The starting design was a 93-residue minibinder, modelled with its first strand running along a loop of the target, a DUF1330 domain-containing protein from Phycisphaerales, and its first helix lying against the target's strands.

Target sequence: MTQSRFELLVGLHVTDQDVYATYRKMMMPILEKYKGSFTYDFAVDQNFTSGAEHPINRLFVITFPDEQGRSQFFNDPDYKQVREKWFNPAVAGATIISSWITT

Starting binder: DEYNELNGLRLKFPPDSPDGYEFVKIVLIHMPRGNSVDEEEVDKYIKIMKSVKKGEKKRLYVNGYEVIAENKGDYAVVEIRKLTEEEQKKVKQ

Predicted complex (target, then binder):
Amino acid sequence: MTQSRFELLVGLHVTDQDVYATYRKMMMPILEKYKGSFTYDFAVDQNFTSGAEHPINRLFVITFPDEQGRSQFFNDPDYKQVREKWFNPAVAGATIISSWITT
Amino acid sequence: DEYNELNGLRLKFPPDSPDGYEFVKIVLIHMPRGNSVDEEEVDKYIKIMKSVKKGEKKRLYVNGYEVIAENKGDYAVVEIRKLTEEEQKKVKQ
């Protein structure tokens, strides 16, 4: 129906790569339920200046059909369990850098 | 309380990778907060970055950022750093 996507640029400080990999595996079916996907996903070196509370070492774009879909995904009870079990122990910091609509 | 500001980053990817440079474009367009961005101008700078030859680097100034694009042969490095207000004034001179 809609031809646009709601996209977010997200930075993480991942502290445990193996546990984070399990998070990605476990969350993917739930993400797909809400028609979300990752379009870009890069290991990065965090900036060299002040201002970063959590030095970012992973940067990705995650996309949804609309903002409602993103909200529903994050409030999904199964996703919340996966996040608590696998995301929270592997990630010391998470920030949404930007969000936009792509037509 | 999340911070939505990223002051700088370094990306590494194969130099013939369309995904790497496309991601650089996304970062340059969407990292500057609340500003209109000339996407055609960003596309121009992306083309310049793609043209950097093995063993060379190029310094660019885009949307209040300094961008250093380097081709190391087996991978490209793109470093993006936010300019201070003082630095931005010098570049515009």

All structures and changes in binding were computed predictions, and none was checked by experiment.

On the binder's first strand, N7, G8 and R10 hydrogen-bonded to the backbone of target S50, N47 and D45, respectively, while L11 rested on target V44. From the helix, F23 nestled among target L9, Y40, F42, L59 and V61. Binder D19, E22 and I26 gathered around target Y40, I26 and H30 met target W100, and H30 made a backbone hydrogen bond to target S98. Binder E79, on the fourth strand, leaned on target F48. Each candidate was built from the best design so far, called the template.

## Candidate 1

Replacing L with I at position 11 and F with L at position 13 lowered predicted affinity. On the first strand, I11 only grazed target V44, and L13 lost the phenylalanine's light touch on target F42. Both side chains stayed hydrophobic, so shape probably mattered.

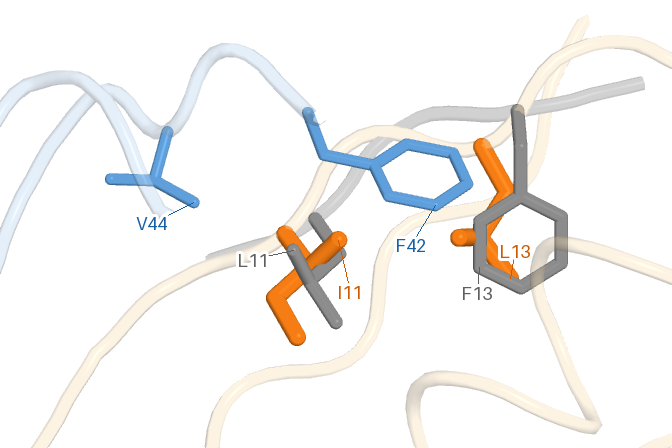
L to I at 11 and F to L at 13 beside target F42 and V44, with old side chains gray, new ones orange and target residues blue. These views use one predicted model apiece and draw its polar contacts as dashes; some don't hold up in repeat predictions, and the text doesn't count them.

## Candidate 2

N to I at position 4, with L to W at position 6, ranked worse. Both loop positions had only brushed the target; now I4 sat against target I56, G93 and T95, and W6 against I56. These closer contacts did not explain the decline.

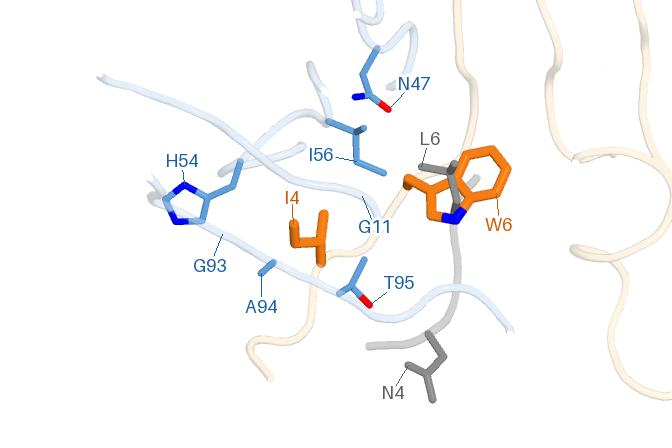
N to I at 4 and L to W at 6, near target I56, G93 and T95.

## Candidate 3

E to L at position 2 and L to Q at position 9 came out far behind in the prediction. No reliable pose emerged. Binder E2 had skimmed target T95 and I96, and binder L9 target D45 and L59. A polar amide may have been unwelcome near L59, though either replacement could have been responsible.

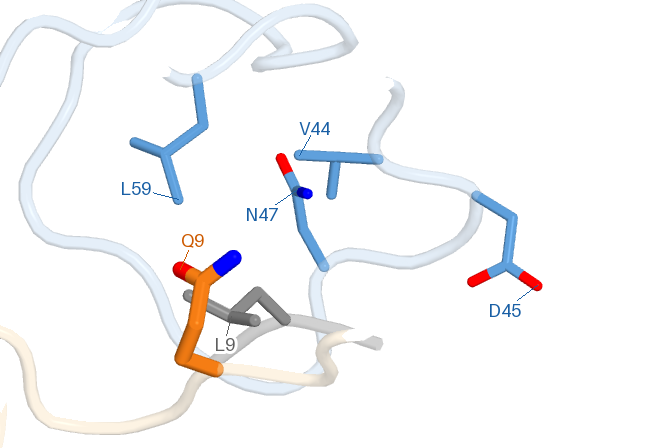
L to Q at 9, near target V44, D45 and L59.

## Candidate 4

With N to H at position 4 and F to Y at position 23, predicted affinity fell sharply. The binder could not be placed with confidence. Its F23 had occupied a hydrophobic patch, where tyrosine's hydroxyl might be costly to bury, but the loop replacement could also have contributed.

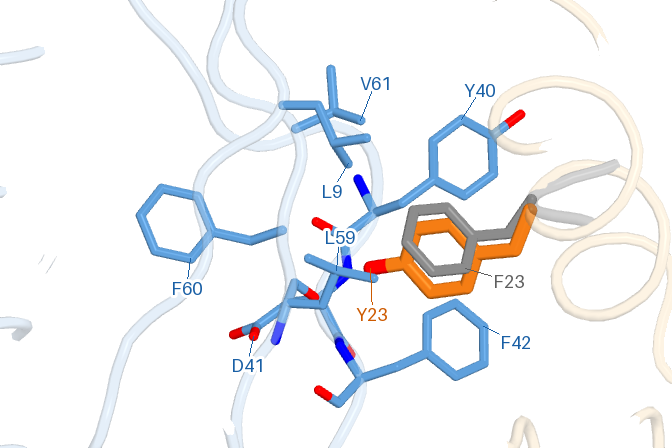
F to Y at 23, among target L9, Y40, F42, L59 and V61.

## Candidate 5

E to I at position 22 and I to V at position 26 ranked worse. Both helix residues still met target Y40, but the shorter V26 no longer reached target W100, and binder D19 lost its contact with Y40. The helix may have been seated less snugly.

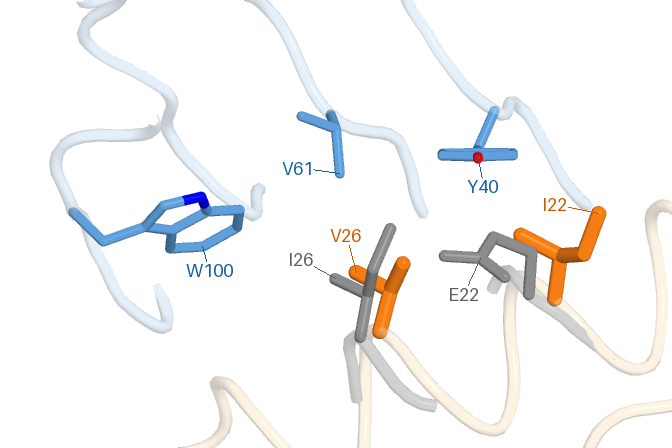
E to I at 22 and I to V at 26, with target Y40, V61 and W100.

## Candidate 6

L to V at position 9 came out ahead in the prediction and was carried into the template. Leucine had only skimmed target D45 and L59, whereas valine settled against target V44, and binder G8 gained a backbone hydrogen bond to target Q46. Valine branches close to the backbone and favors strands, which may have helped align this segment.

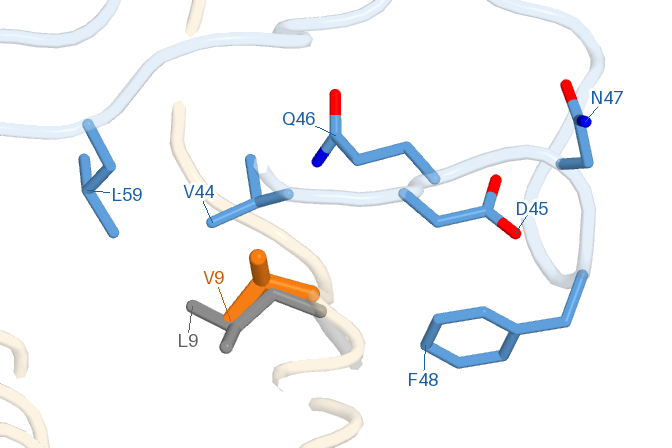
L to V at 9, near target V44, Q46 and L59.

## Candidate 7

I to Y at position 26 was expected to reduce affinity greatly. The modelling gave no dependable pose. Isoleucine had fitted against target Y40 and W100, and another large ring probably found too little room there.

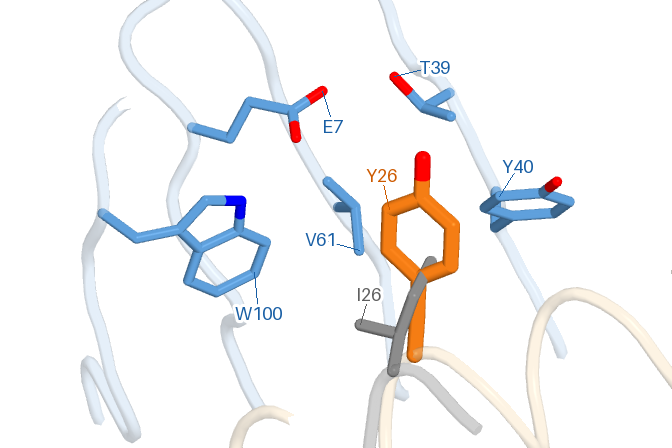
I to Y at 26, beside target Y40, V61 and W100.

## Candidate 8

L to D at position 11, together with H to Y at position 30, ranked far worse. The binder's placement became uncertain. In the template, L11 covered target F42 and V44, a nonpolar surface ill suited to a charge. Tyrosine might also have disturbed the histidine's former site by target S98 and W100.

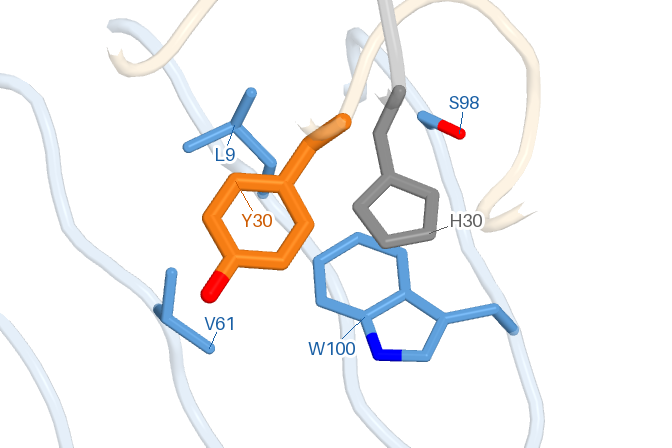
H to Y at 30, near target S98 and W100.

## Candidate 9

After E to M at position 2 and E to Y at position 22, predicted affinity fell steeply. Binder M2 lost a faint contact with target T95, while Y22 stayed on target Y40. The first strand gave up contacts with target V44, Q46 and F48, suggesting a disturbance beyond the replaced residues.

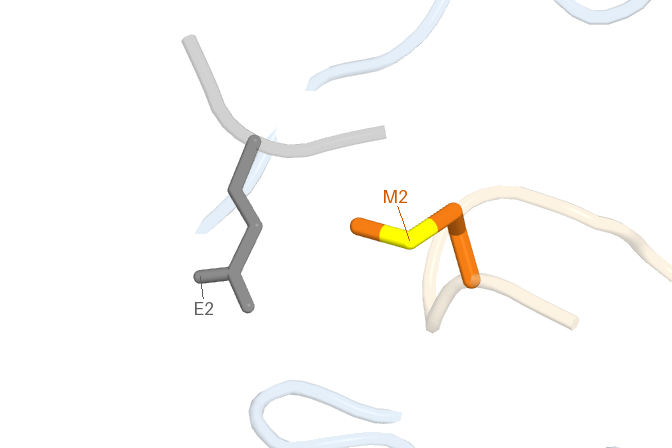
E to M at 2, with no target residue close enough to draw.

## Candidate 10

L to R at position 11 and E to Q at position 22 came out far behind in the prediction. Without a trustworthy pose, the fate of binder 22's contact with target Y40 was unknown. Like aspartate earlier, arginine put a charge where leucine had covered target F42 and V44, a plausible cost.

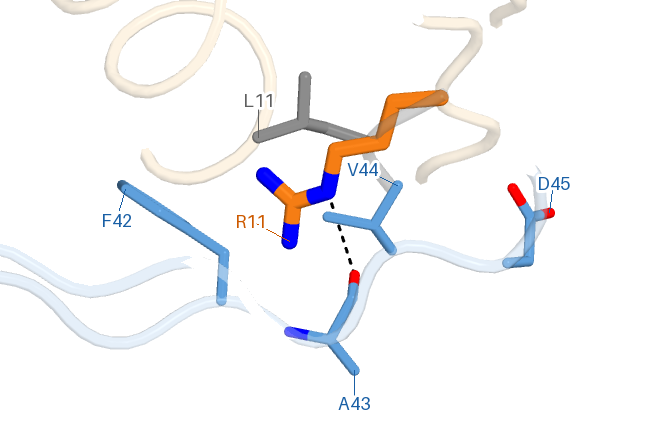
L to R at 11, beside target F42, V44 and D45.

## Candidate 11

G to N at position 8 with E to K at position 22 ranked worse. Binder N8 traded glycine's backbone hydrogen bond to target Q46 for glancing contacts, while K22 remained on target Y40. The salt bridge to target D45 passed from binder R10 to K12, and both R10 and E79 left target F48. A side chain at position 8 may have hindered close backbone pairing.

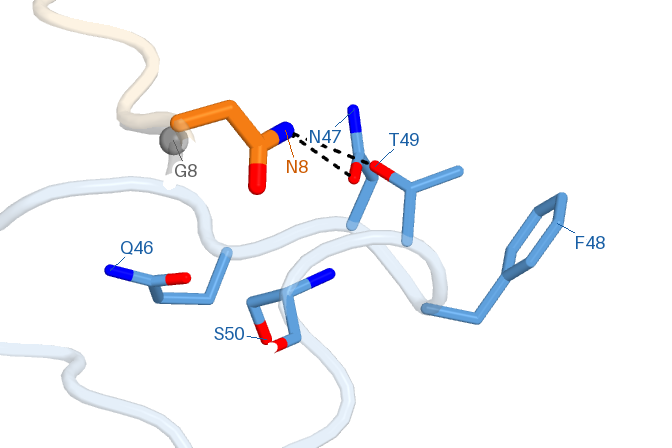
G to N at 8, near target Q46, N47 and T49.

## Candidate 12

D to E at position 19 and H to K at position 30 raised predicted affinity, and both entered the template. Binder 19 shifted from target Y40 to F42, perhaps through glutamate's extra reach. Binder K30 preserved the backbone hydrogen bond to target S98 and the contact with W100, whose ring can accommodate lysine's long hydrocarbon stem. Neither replacement was tested alone.

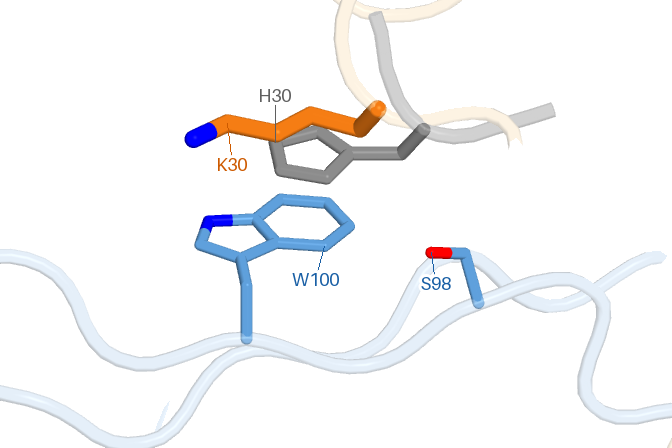
H to K at 30, beside target S98 and W100.

## Candidate 13

E to N at position 22 and P to N at position 32 were expected to reduce affinity. The shorter binder N22 still touched target Y40 but lacked glutamate's hydrogen bond to it, and loop residue 32 lost a slight contact with target I97. Backbone hydrogen bonds to target D45 and Q46 also disappeared, possibly outweighing a new one to S50.

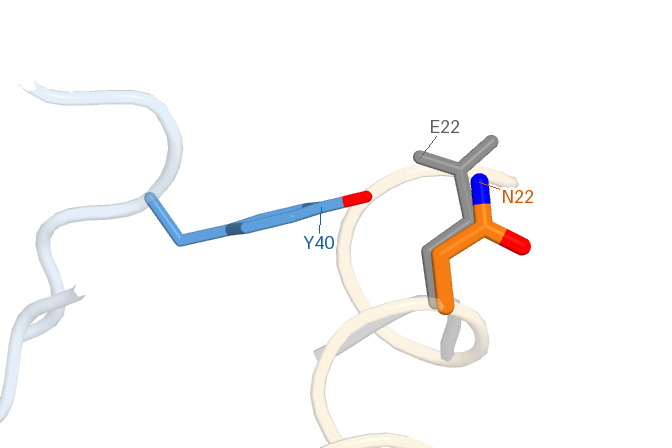
E to N at 22, beside target Y40.

## Candidate 14

With N to V at position 4 and V to L at position 27, predicted affinity rose, giving a new template. Both positions had been marginal contacts. Now binder V4 lay against target A52 and T95, and L27 reached from the helix to target L9. Binder L6 also engaged target I56, and N7 paired its backbone with target S50, although contacts with target V44 and Q46 were lost. Fuller hydrophobic coverage from either or both replacements probably helped.

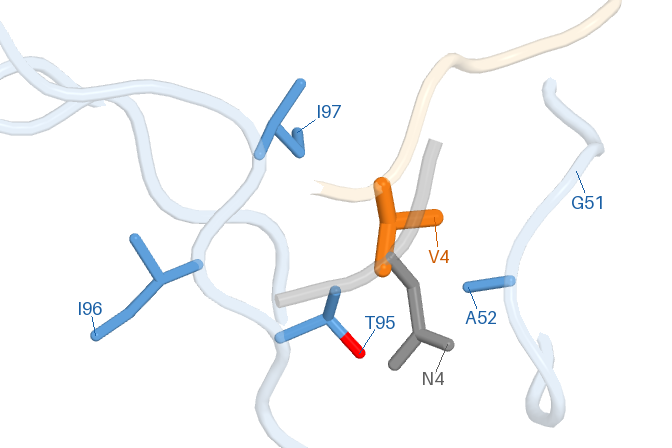
N to V at 4, near target A52, T95 and I97.

## Candidate 15

I to V at position 26, this time alone, ranked about the same, so the template kept isoleucine. Valine maintained contact with both target Y40 and W100. In this setting, one less carbon appeared tolerable.

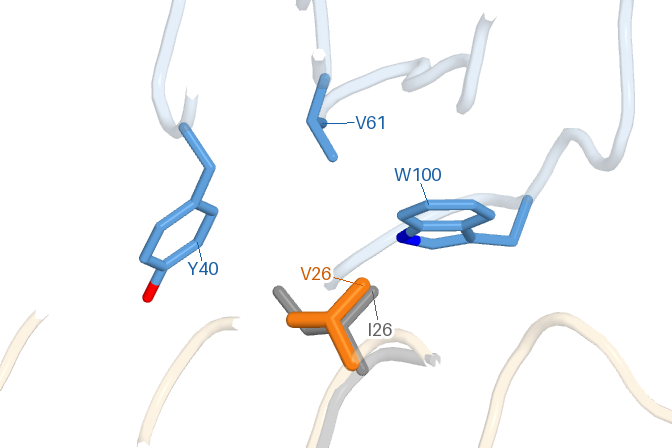
I to V at 26, with target Y40, V61 and W100.

## Candidate 16

L to Y at position 6 and M to R at position 31 ranked far worse. No convincing complex was obtained. Binder L6 had nested among target S50, G51, I56 and I97, while M31 on the helix grazed target L9 and I97. Bulk at the first site or charge at the second could have been the problem.

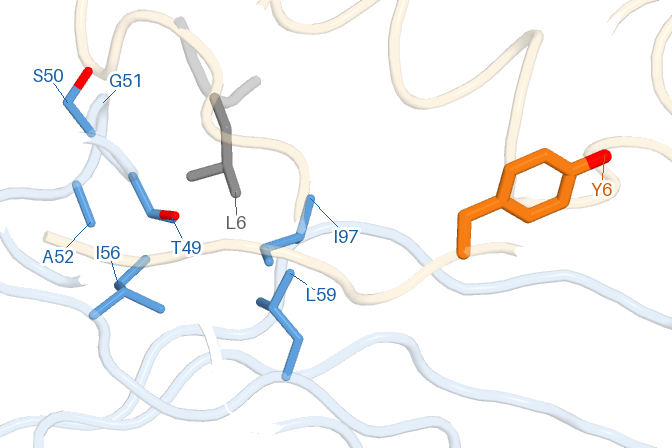
L to Y at 6, among target S50, G51, I56 and I97.

## Candidate 17

L to I at position 6 and E to D at position 22 sharply lowered predicted affinity. Binder I6 held none of leucine's contacts steadily, and D22 touched target Y40 without hydrogen-bonding to it. Binder N7 lost its backbone pairing with target S50, and R10 left target F48. Even conservative changes in branching and length seemed to matter.

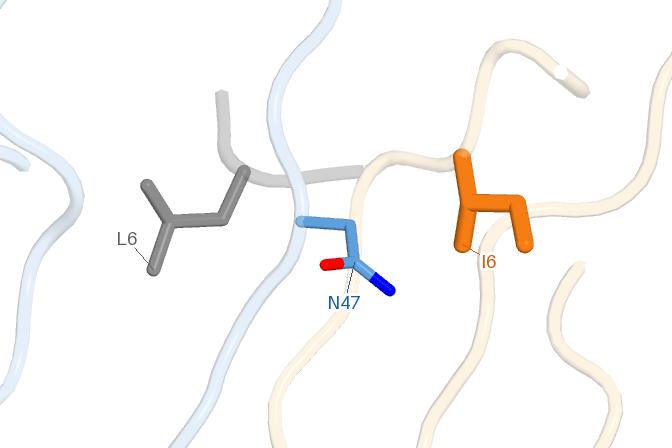
L to I at 6, with target N47.

## Candidate 18

E to N at position 2, with L to I at position 6, came out behind in the prediction. Binder N2 gained a backbone hydrogen bond to target T95, but I6 retained only target I97. The pairing of binder N7 with target S50 vanished again, suggesting that leucine's shape supported this stretch better.

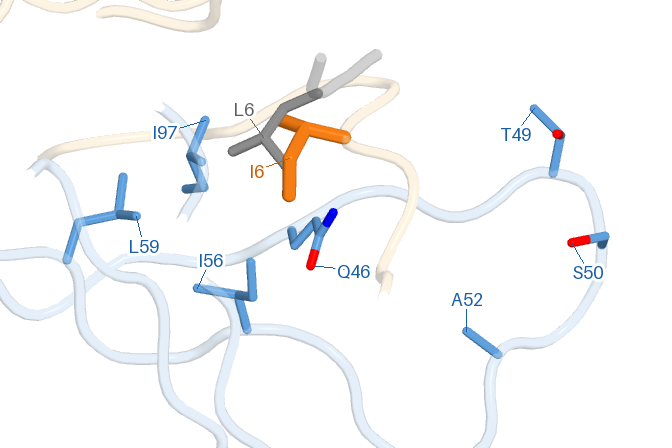
L to I at 6, near target S50, I56 and I97.

## Candidate 19

E to L at position 2 and E to D at position 79 ranked far worse. Binder L2 lost a light touch on target I96, and the shorter D79 no longer reached target F48. Binder R10 also lost that ring and its salt bridge to target D45. Binder E79 may have helped position R10, though its effect was not isolated.

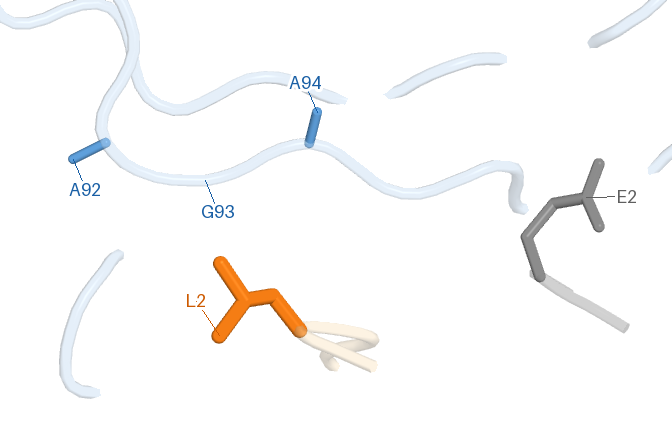
E to L at 2, near target A92, G93 and A94.

## The resulting design

Candidate 14 was the best overall, ranking far better than the start, with a confidently predicted interface. It carried N to V at position 4, L to V at 9, D to E at 19, V to L at 27 and H to K at 30.

Final binder: DEYVELNGVRLKFPPDSPEGYEFVKILLIKMPRGNSVDEEEVDKYIKIMKSVKKGEKKRLYVNGYEVIAENKGDYAVVEIRKLTEEEQKKVKQ

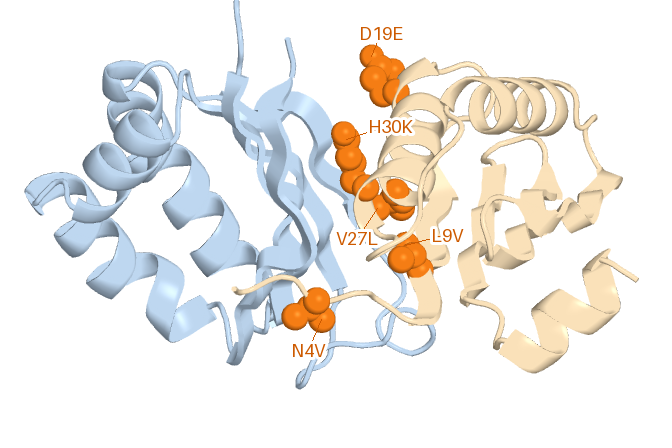
The whole final complex, with the target pale blue, the binder pale orange and side chains that differ from the start as orange spheres.

The predictions favored a binder strand paired backbone to backbone with the target loop at D45 and S50. That strand did best with glycine at 8, valine at 9, and leucine at 11 and phenylalanine at 13 covering target F42. Binder R10 formed a salt bridge with target D45 and shared target F48 with binder E79. In the preceding loop, the preferred combination was valine at 4 and leucine at 6.

On the helix, the predictions favored phenylalanine at 23 in the hydrophobic patch, a modest aliphatic side chain at 26 against target Y40 and W100, and leucine at 27 against target L9. Long polar side chains flanked these: glutamate at 19, glutamate at 22 hydrogen-bonding to target Y40, and lysine at 30 along target W100.

The clearest thing to avoid was tyrosine at binder position 26. Evidence from paired replacements also argued against charge at 11, added polarity at 9 or 23, isoleucine or large rings at 6, and shortening the glutamates at 22 and 79.